Minibinder variants against a putative pterin-4-alpha-carbinolamine dehydratase

The site on this putative pterin-4-alpha-carbinolamine dehydratase, from the Terrabacteria group, posed a mixed chemical problem. An exposed strand offered backbone groups in need of hydrogen-bond partners, a neighbouring helix presented hydrophobic side chains, and charged residues bordered both. A binder had to cover the greasy surface without leaving polar groups buried and unpaired.

Target sequence: MAELLNDEEISDALTKLPTWQREGDSITRTAELASFGQAMEAVNRVAELAESVNHHPDIDIRWRNVTFRLSTHSAGGLTAKDVSLAEQIDETIDNL

Starting binder, 65 residues: SAPPASNRVRLPEDAGRYTYRWEPGSVRIRVGDRVFVLTADDPEIEVIDPDGNRYAFVFPFRESQ

Computed backbone of the complex, before any changes:
């Protein structure tokens, strides 16, 4: 079972995730894709990733802008699973 | 020609926003006031933009091991 990260651990993780920011018990990234079609492709790929690791973001889609929100709801905050998935989402976006 | 998906939504010109929430065995997709629940038996939603372009999202449900 993943344990909650403390504030220092979260801050350290975010120095390596400059596209993400902390919002309370969550971290978020908004990615602006080249087109709505690319936004949908990003969502499809992130869905496959989320299923493969059994950890899922909340996703808000506005045209070319996709917002990913990560939290570990069962733990009540942020865990290493959130940080790991954020890294993999970044790689997914970079490889579009 | 493939049959149309069970879940189909046309995005309005002024608000192409939708959200997605994961639950055990399903994903809930909200578009405005409409809610679509995707499952392994009905895993696809087709999204139509204001220009008529069609995009399919198919949720890749997996069984737990």
């Amino acid at each position: 079972m993943a344990e909650l990260l403390n504030d220092e651990e979260i801050s350290d993780a975010l120095t390596k995730l400059p596209t993400w920011q902390r919002e309370g018990d969550s971290i978020t990234r908004t990615a602006e894709l080249a087109s709505f079609g690319q936004a949908m492709e990003a969502v499809n790929r992130v869905a496959e990733l989320a299923e493969s690791v059994n950890h899922h973001p909340d996703i808000d889609i506005r045209w070319r802008n996709v917002t990913f929100r990560l939290s570990t709801h069962s733990a009540g905050g942020l865990t290493a699973k959130d940080v790991s998935l954020a890294e993999q989402i970044d790689e997914t976006i970079d490889n579009l | 020609s493939a049959p149309p998906a069970s879940n189909r939504v046309r995005l309005p010109e002024d608000a192409g926003r939708y959200t997605y929430r994961w639950e055990p065995g399903s994903v809930r997709i909200r578009v405005g006031d409409r809610v679509f629940v995707l499952t392994a038996d009905d895993p696809e939603i087709e999204v139509i933009d204001p220009d008529g372009n069609r995009y399919a999202f198919v949720f890749p449900f997996r069984e737990s091991q």

All structures and binding outcomes here were computer predictions, and none was measured. In the starting model, binder strand 2 paired with the target strand at Ile59 and Ile61, while binder strand 6 and the following loop lay along the target helix from Phe36 to Ser52. Each trial changed the template, meaning the best design so far, and was compared with it.

1. T19Y/F57M sent computed binding down. In the template, Thr19 on strand 2 rested against target Asp60, and Phe57 on strand 6 covered Val43, Asn44 and Ala47 of the target helix. The variant could not be placed reliably, so its contacts offered no explanation, and neither change was kept.

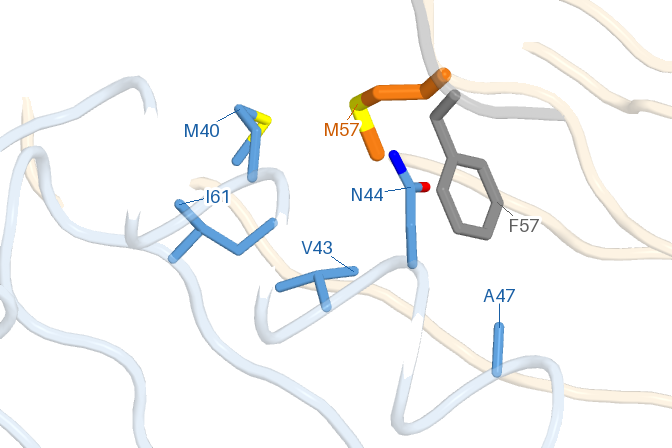
F57M beside target Met40, Val43, Asn44 and Ala47, with the old side chain gray, the new one orange and target residues blue. These views use one predicted model apiece and draw its polar contacts as dashes; the text counts only contacts that most of the models share.

2. With Y20I, computed binding went up sharply. Tyr20 on binder strand 2 had paired its backbone with target Ile59 and packed against that residue. Isoleucine did the same and also reached target Ile61, while binder Arg21 gained a hydrogen bond to the Ile59 backbone. A compact, branched side chain that favors strands probably suited this aliphatic surface better than a phenol ring. The variant became the template.

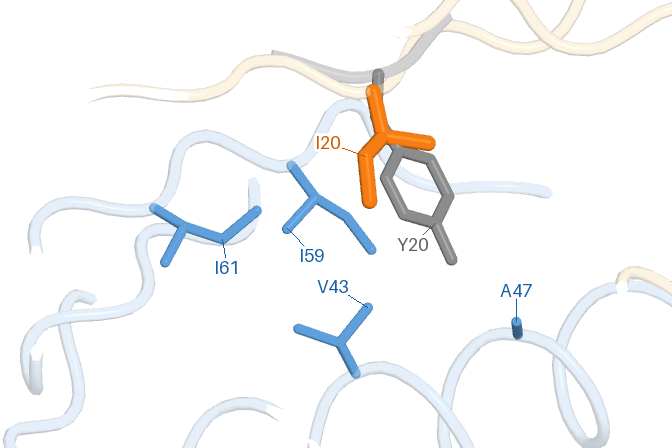
Y20I with target Val43, Ala47, Ile59 and Ile61.

3. G16M/I20W brought computed binding far down. Binder Gly16, in a loop, had made a backbone hydrogen bond with target Trp63, and Ile20 had fitted against the target strand. Added bulk could have disturbed either spot, but no dependable pose emerged to show which. Both changes were dropped.

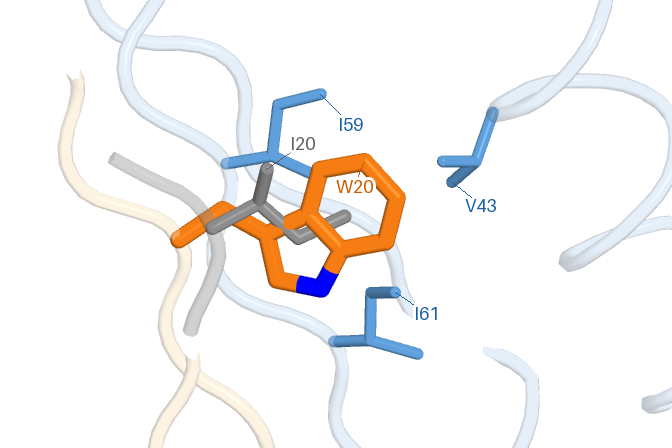
I20W near target Val43, Ile59 and Ile61.

4. After P50V/Y55I, computed binding went down steeply. Valine preserved the binder loop's contact with target Trp63. On strand 6, Ile55 still met target Phe36 and Met40 but lost Gly37, which tyrosine had covered. A flat ring may lie better over the helix backbone exposed at a glycine, although losing proline's rigidity could also have mattered. The template stood.

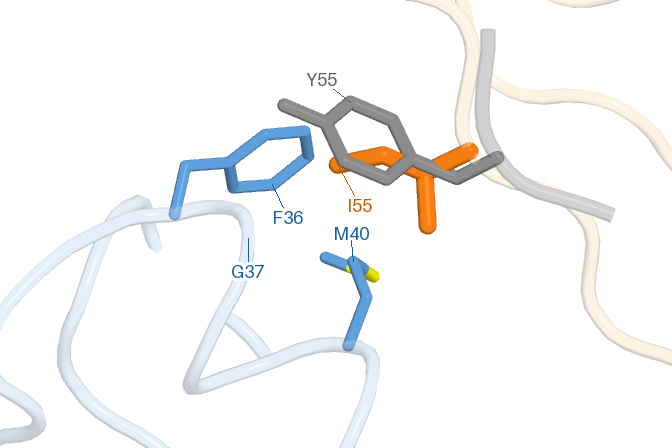
Y55I against target Phe36, Gly37 and Met40.

5. A15L/R17A left computed binding about level. Binder loop position 15 went from grazing target Trp63 to hydrogen bonding with it through the backbone. Shortening binder Arg17 removed a positive charge near target Arg62, along with most of the packing there. These effects may have been small or may have cancelled, and the changes were not kept.

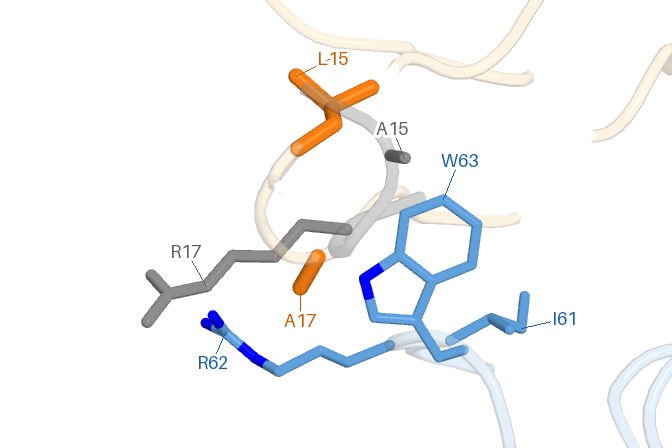
R17A and A15L beside target Ile61, Arg62 and Trp63.

6. W22A/R62E drove computed binding far down. Trp22 on binder strand 2 had spanned target Ala47, His56, Pro57 and Ile59, whereas binder Arg62 only brushed target Glu51. The variant had no trustworthy pose and was set aside. Loss of the broad indole was a plausible cause, as was placing an acid near Glu51.

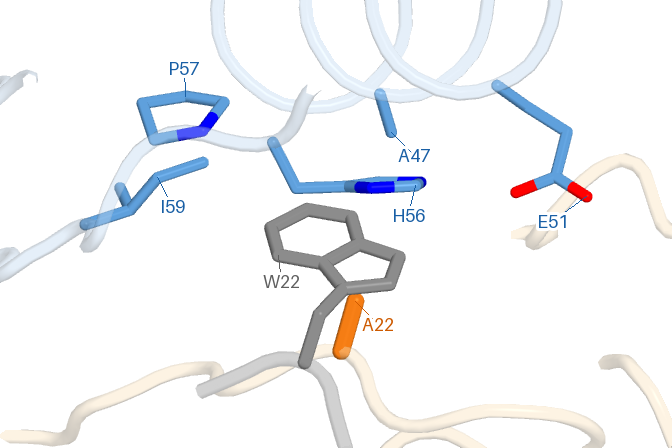
W22A among target Ala47, Glu51, His56, Pro57 and Ile59.

7. G16E/F57L sent computed binding up by a large margin. Binder Glu16 lost glycine's backbone bond to target Trp63. Binder Leu57 stayed against target Met40 and Val43 but no longer covered Asn44, which now hydrogen bonded to the backbone of binder Val58. Binder Arg17 also shifted from target Arg62 into a salt bridge with Asp60. The smaller leucine may have let strand 6 settle against the helix, though neither change was tested alone. Both entered the template.

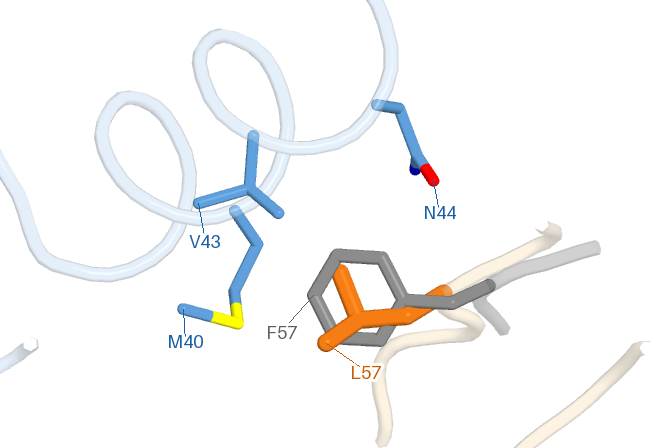
F57L with target Met40, Val43 and Asn44.

8. Under E13Y/I20N, computed binding went down heavily. Binder Glu13 had only skimmed target Trp63 from its loop, while Ile20 had packed against target Ile59 and Ile61. A polar amide in that hydrophobic spot seemed the likelier problem, but the variant's placement was too uncertain to confirm it. The template was retained.

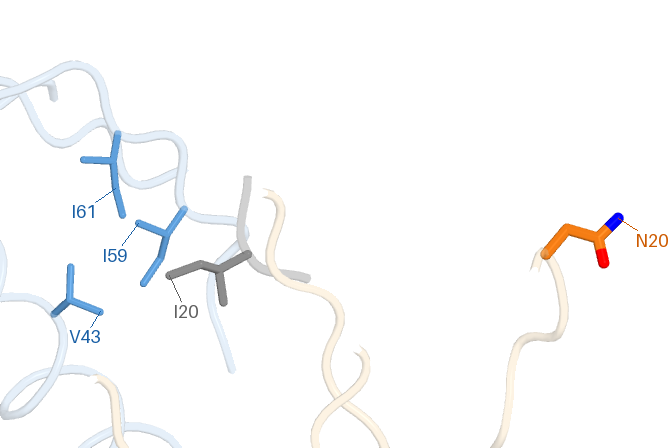
I20N, laid onto the template's pose, with target Val43, Ile59 and Ile61.

9. Y18E/L57Y pushed computed binding far down and was discarded. On binder strand 2, Tyr18 had both paired with and packed against target Ile61, and binder Leu57 had met target Met40 and Val43. No reliable complex was predicted. A charge beside hydrophobic surface, a large ring back at position 57, or both could have been responsible.

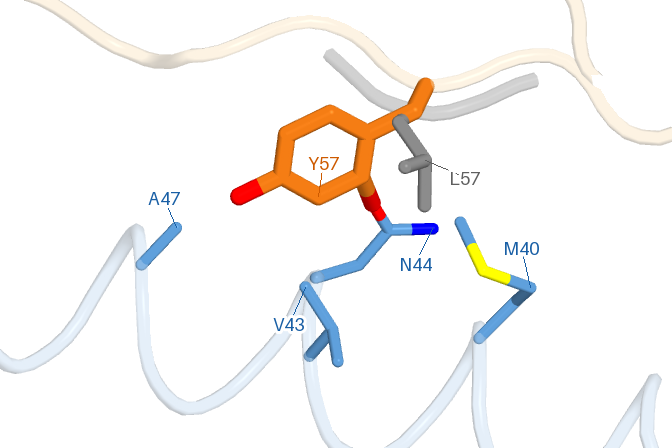
L57Y near target Met40, Val43, Asn44 and Ala47.

10. With P12D/E13M, computed binding held steady. These binder loop residues had scarcely reached target Trp63, and their replacements made no lasting contact, which suggested that they lay outside the working interface. Elsewhere, binder Asp49 gained contact with Trp63 and binder Ile20 lost target Ile61. The template stayed as it was.

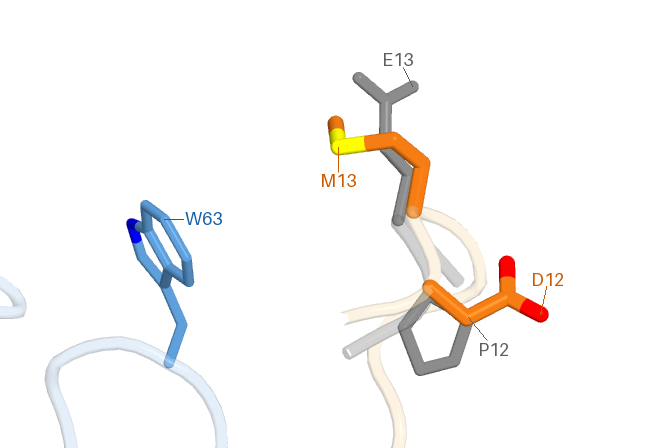
E13M and P12D with target Trp63.

11. L57N/R62H made little difference to computed binding. Binder Asn57 traded leucine's packing for hydrogen bonds to target Asn44 and the Met40 backbone, which may have paid for the lost hydrophobic contact. Binder His62 preserved arginine's packing and backbone hydrogen bond with target Glu51. Neither change was carried forward.

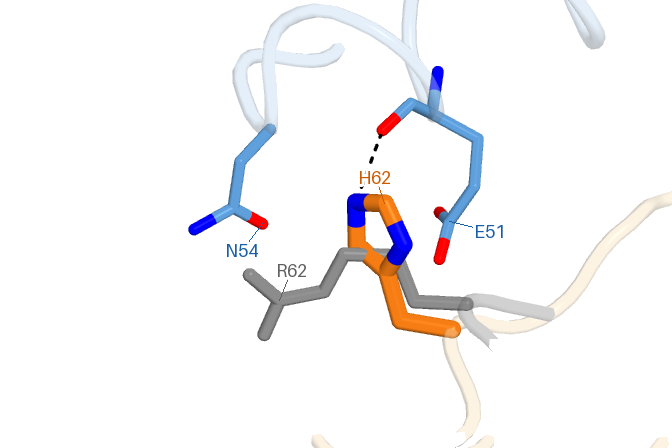
Binder R62H beside target Glu51 and Asn54.

12. V47I left computed binding essentially unchanged. Valine and isoleucine at this position on binder strand 5 both leaned on target Phe36. The extra carbon apparently fitted without adding anything useful, even though binder Tyr18 picked up contact with target Met40. Valine stayed.

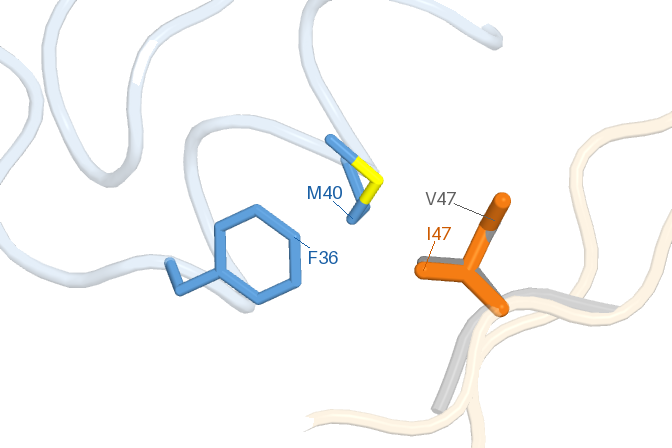
V47I with target Phe36 and Met40.

13. I20Y/P60K took computed binding a long way down. Binder Ile20 had lain on the target strand, and Pro60, in the loop after strand 6, on target Ala47, Glu48 and Glu51. The variant lacked a convincing pose and was dropped. Reversing the change from trial 2 could have accounted for the loss, so the effect of lysine remained unknown.

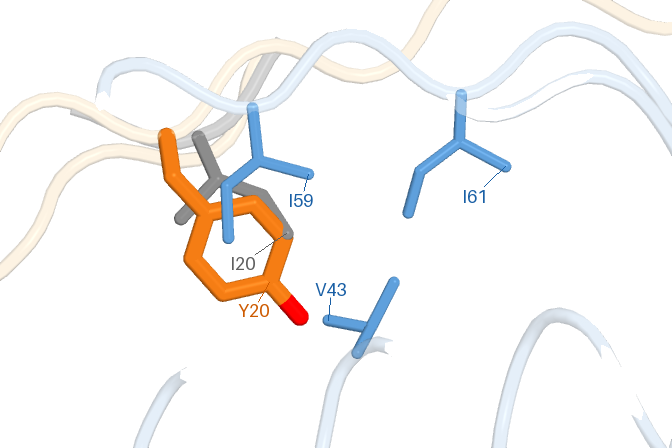
I20Y beside target Val43, Ile59 and Ile61.

14. After V58E, computed binding was much the same. This residue on binder strand 6 hydrogen bonded to target Asn44 through its backbone both before and after. That probably explained why such a different side chain was tolerated. The change was not adopted.

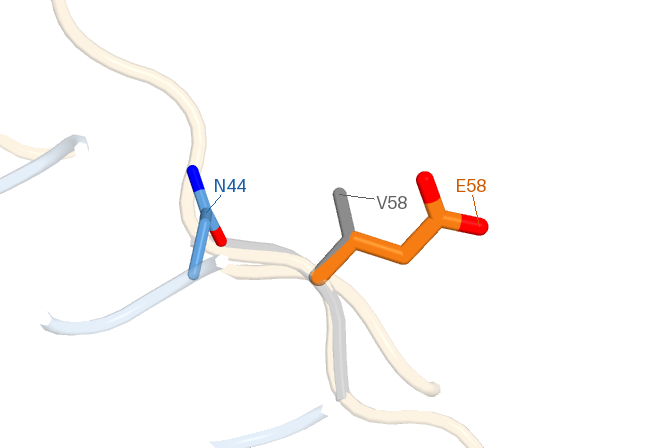
V58E next to target Asn44.

15. R17N kept computed binding roughly where it was. Binder Arg17 had packed against target Asp60 and formed a salt bridge with it, whereas asparagine only grazed target Ile61 and Arg62. The ion pair seemed to contribute little, as is common where water competes for the charges. The template kept arginine.

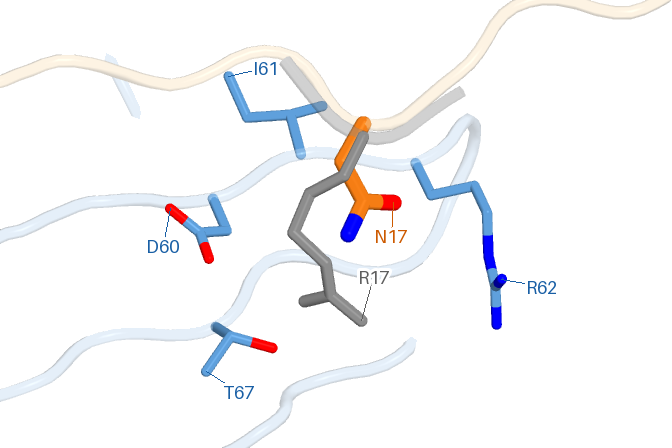
R17N near target Asp60, Ile61, Arg62 and Thr67.

16. With I20W alone, computed binding went down sharply. Tryptophan retained the backbone pairing with target Ile59 and reached Val43 and Ala47 on the helix, but gave up Ile61. Next door, binder Arg21 lost its packing against target Asp58, its bond to the Ile59 backbone and its salt bridge with Asp60. The bulky ring probably disturbed the fit along the strand, and it could have explained trial 3 as well. Isoleucine stayed.

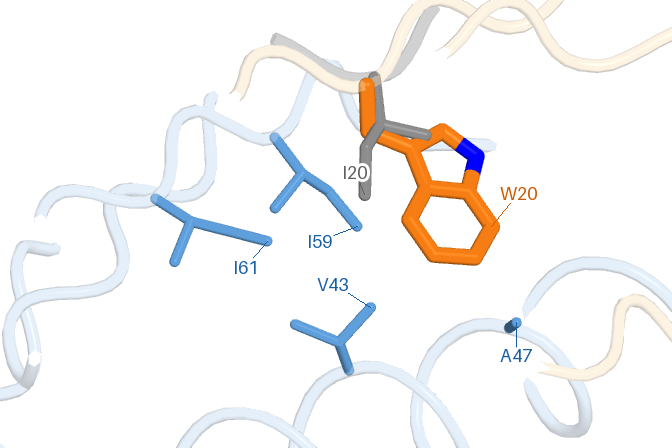
I20W with target Val43, Ala47, Ile59 and Ile61.

17. E13L/Y55E moved computed binding down. Binder Leu13 settled against target Trp63 as binder Leu11 lost that contact. Binder Glu55 touched target Phe36, Gly37 and Met40 just as tyrosine had, so contacts alone did not explain the decline. Holding a carboxylate against this nonpolar patch may have been costly. Neither change was retained.

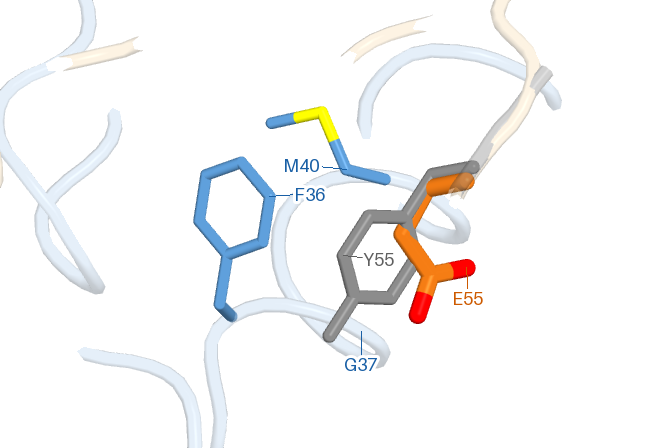
Y55E against target Phe36, Gly37 and Met40.

18. Following D14R/Y18I, computed binding went up. Binder Asp14 had no stable partner, but arginine reached from the loop to lie against target Trp63. Binder Ile18 maintained the pairing and packing with target Ile61 and added Phe36. Arginine sits well against aromatic rings and isoleucine suits a hydrophobic strand position, so either could have helped. This variant became the template.

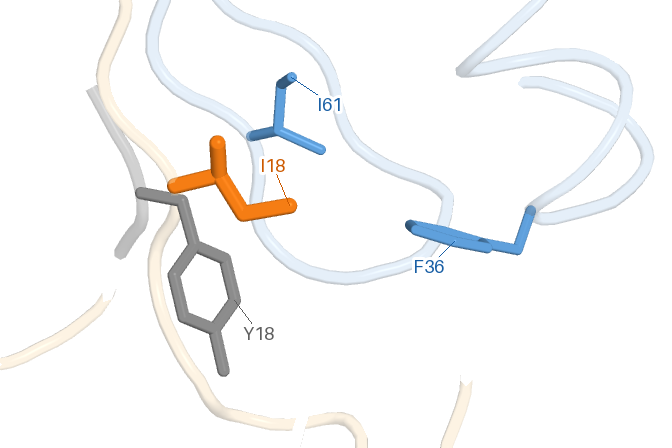
Y18I with target Phe36 and Ile61.

19. E16K/R21A produced no clear shift in computed binding. Binder position 16 hardly met the target with either charge. Alanine at binder position 21 gave up salt bridges to target Asp58 and Asp60 and the hydrogen bond to the Ile59 backbone. Those interactions may have been worth little, or binder Arg17, now packed against Asp60, may have compensated. The template was kept.

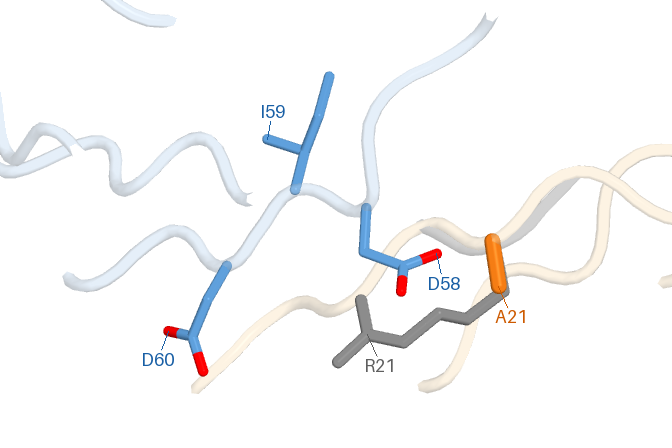
R21A beside target Asp58, Ile59 and Asp60.

The best design overall came from trial 18. It carried D14R/G16E/Y18I/Y20I/F57L, and its computed binding was far above that of the start, with a confidently predicted interface.

Final binder: SAPPASNRVRLPERAERITIRWEPGSVRIRVGDRVFVLTADDPEIEVIDPDGNRYALVFPFRESQ

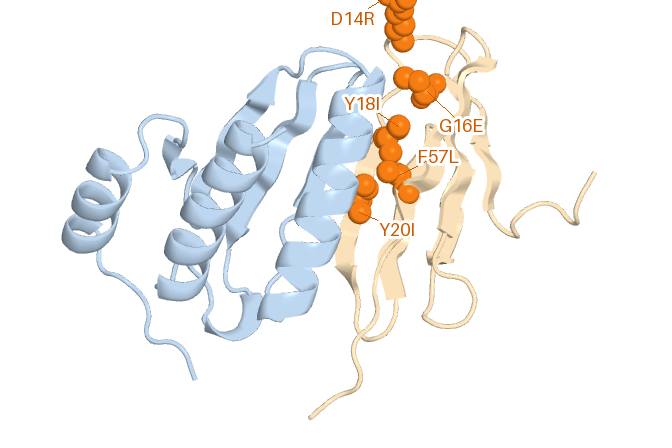
The whole final complex, with the target pale blue, the binder pale orange and side chains that differ from the start as orange spheres.

The predictions favored a binder strand whose backbone paired with target Ile59 and Ile61 and whose side chains covered the adjoining hydrophobic surface. The clearest preference was for isoleucine at binder position 20, where tyrosine and tryptophan were much poorer, as was a double change containing asparagine. Paired changes gave less direct support to binder Ile18 beside target Phe36, to binder Arg14 on target Trp63, and to the broad ring of binder Trp22 between the target's helix and strand.

Along the helix, the models favored binder Tyr55 over target Phe36, Gray37 excepted only in spelling as Gly37, and Met40, together with a medium-sized residue at binder position 57. Leucine served there, as did a hydrogen-bonding asparagine in a paired change. Binder position 47 accepted valine or isoleucine, while the side chains at 12, 13 and 58 appeared tolerant, and the salt bridges from binder Arg17 or Arg21 could be given up at little predicted cost. The predictions argued most firmly against aromatic bulk at position 20 and, more tentatively, against a polar residue there, a large ring at 57, acids at 18 or 55, and trimming away the rings at 22 or 55.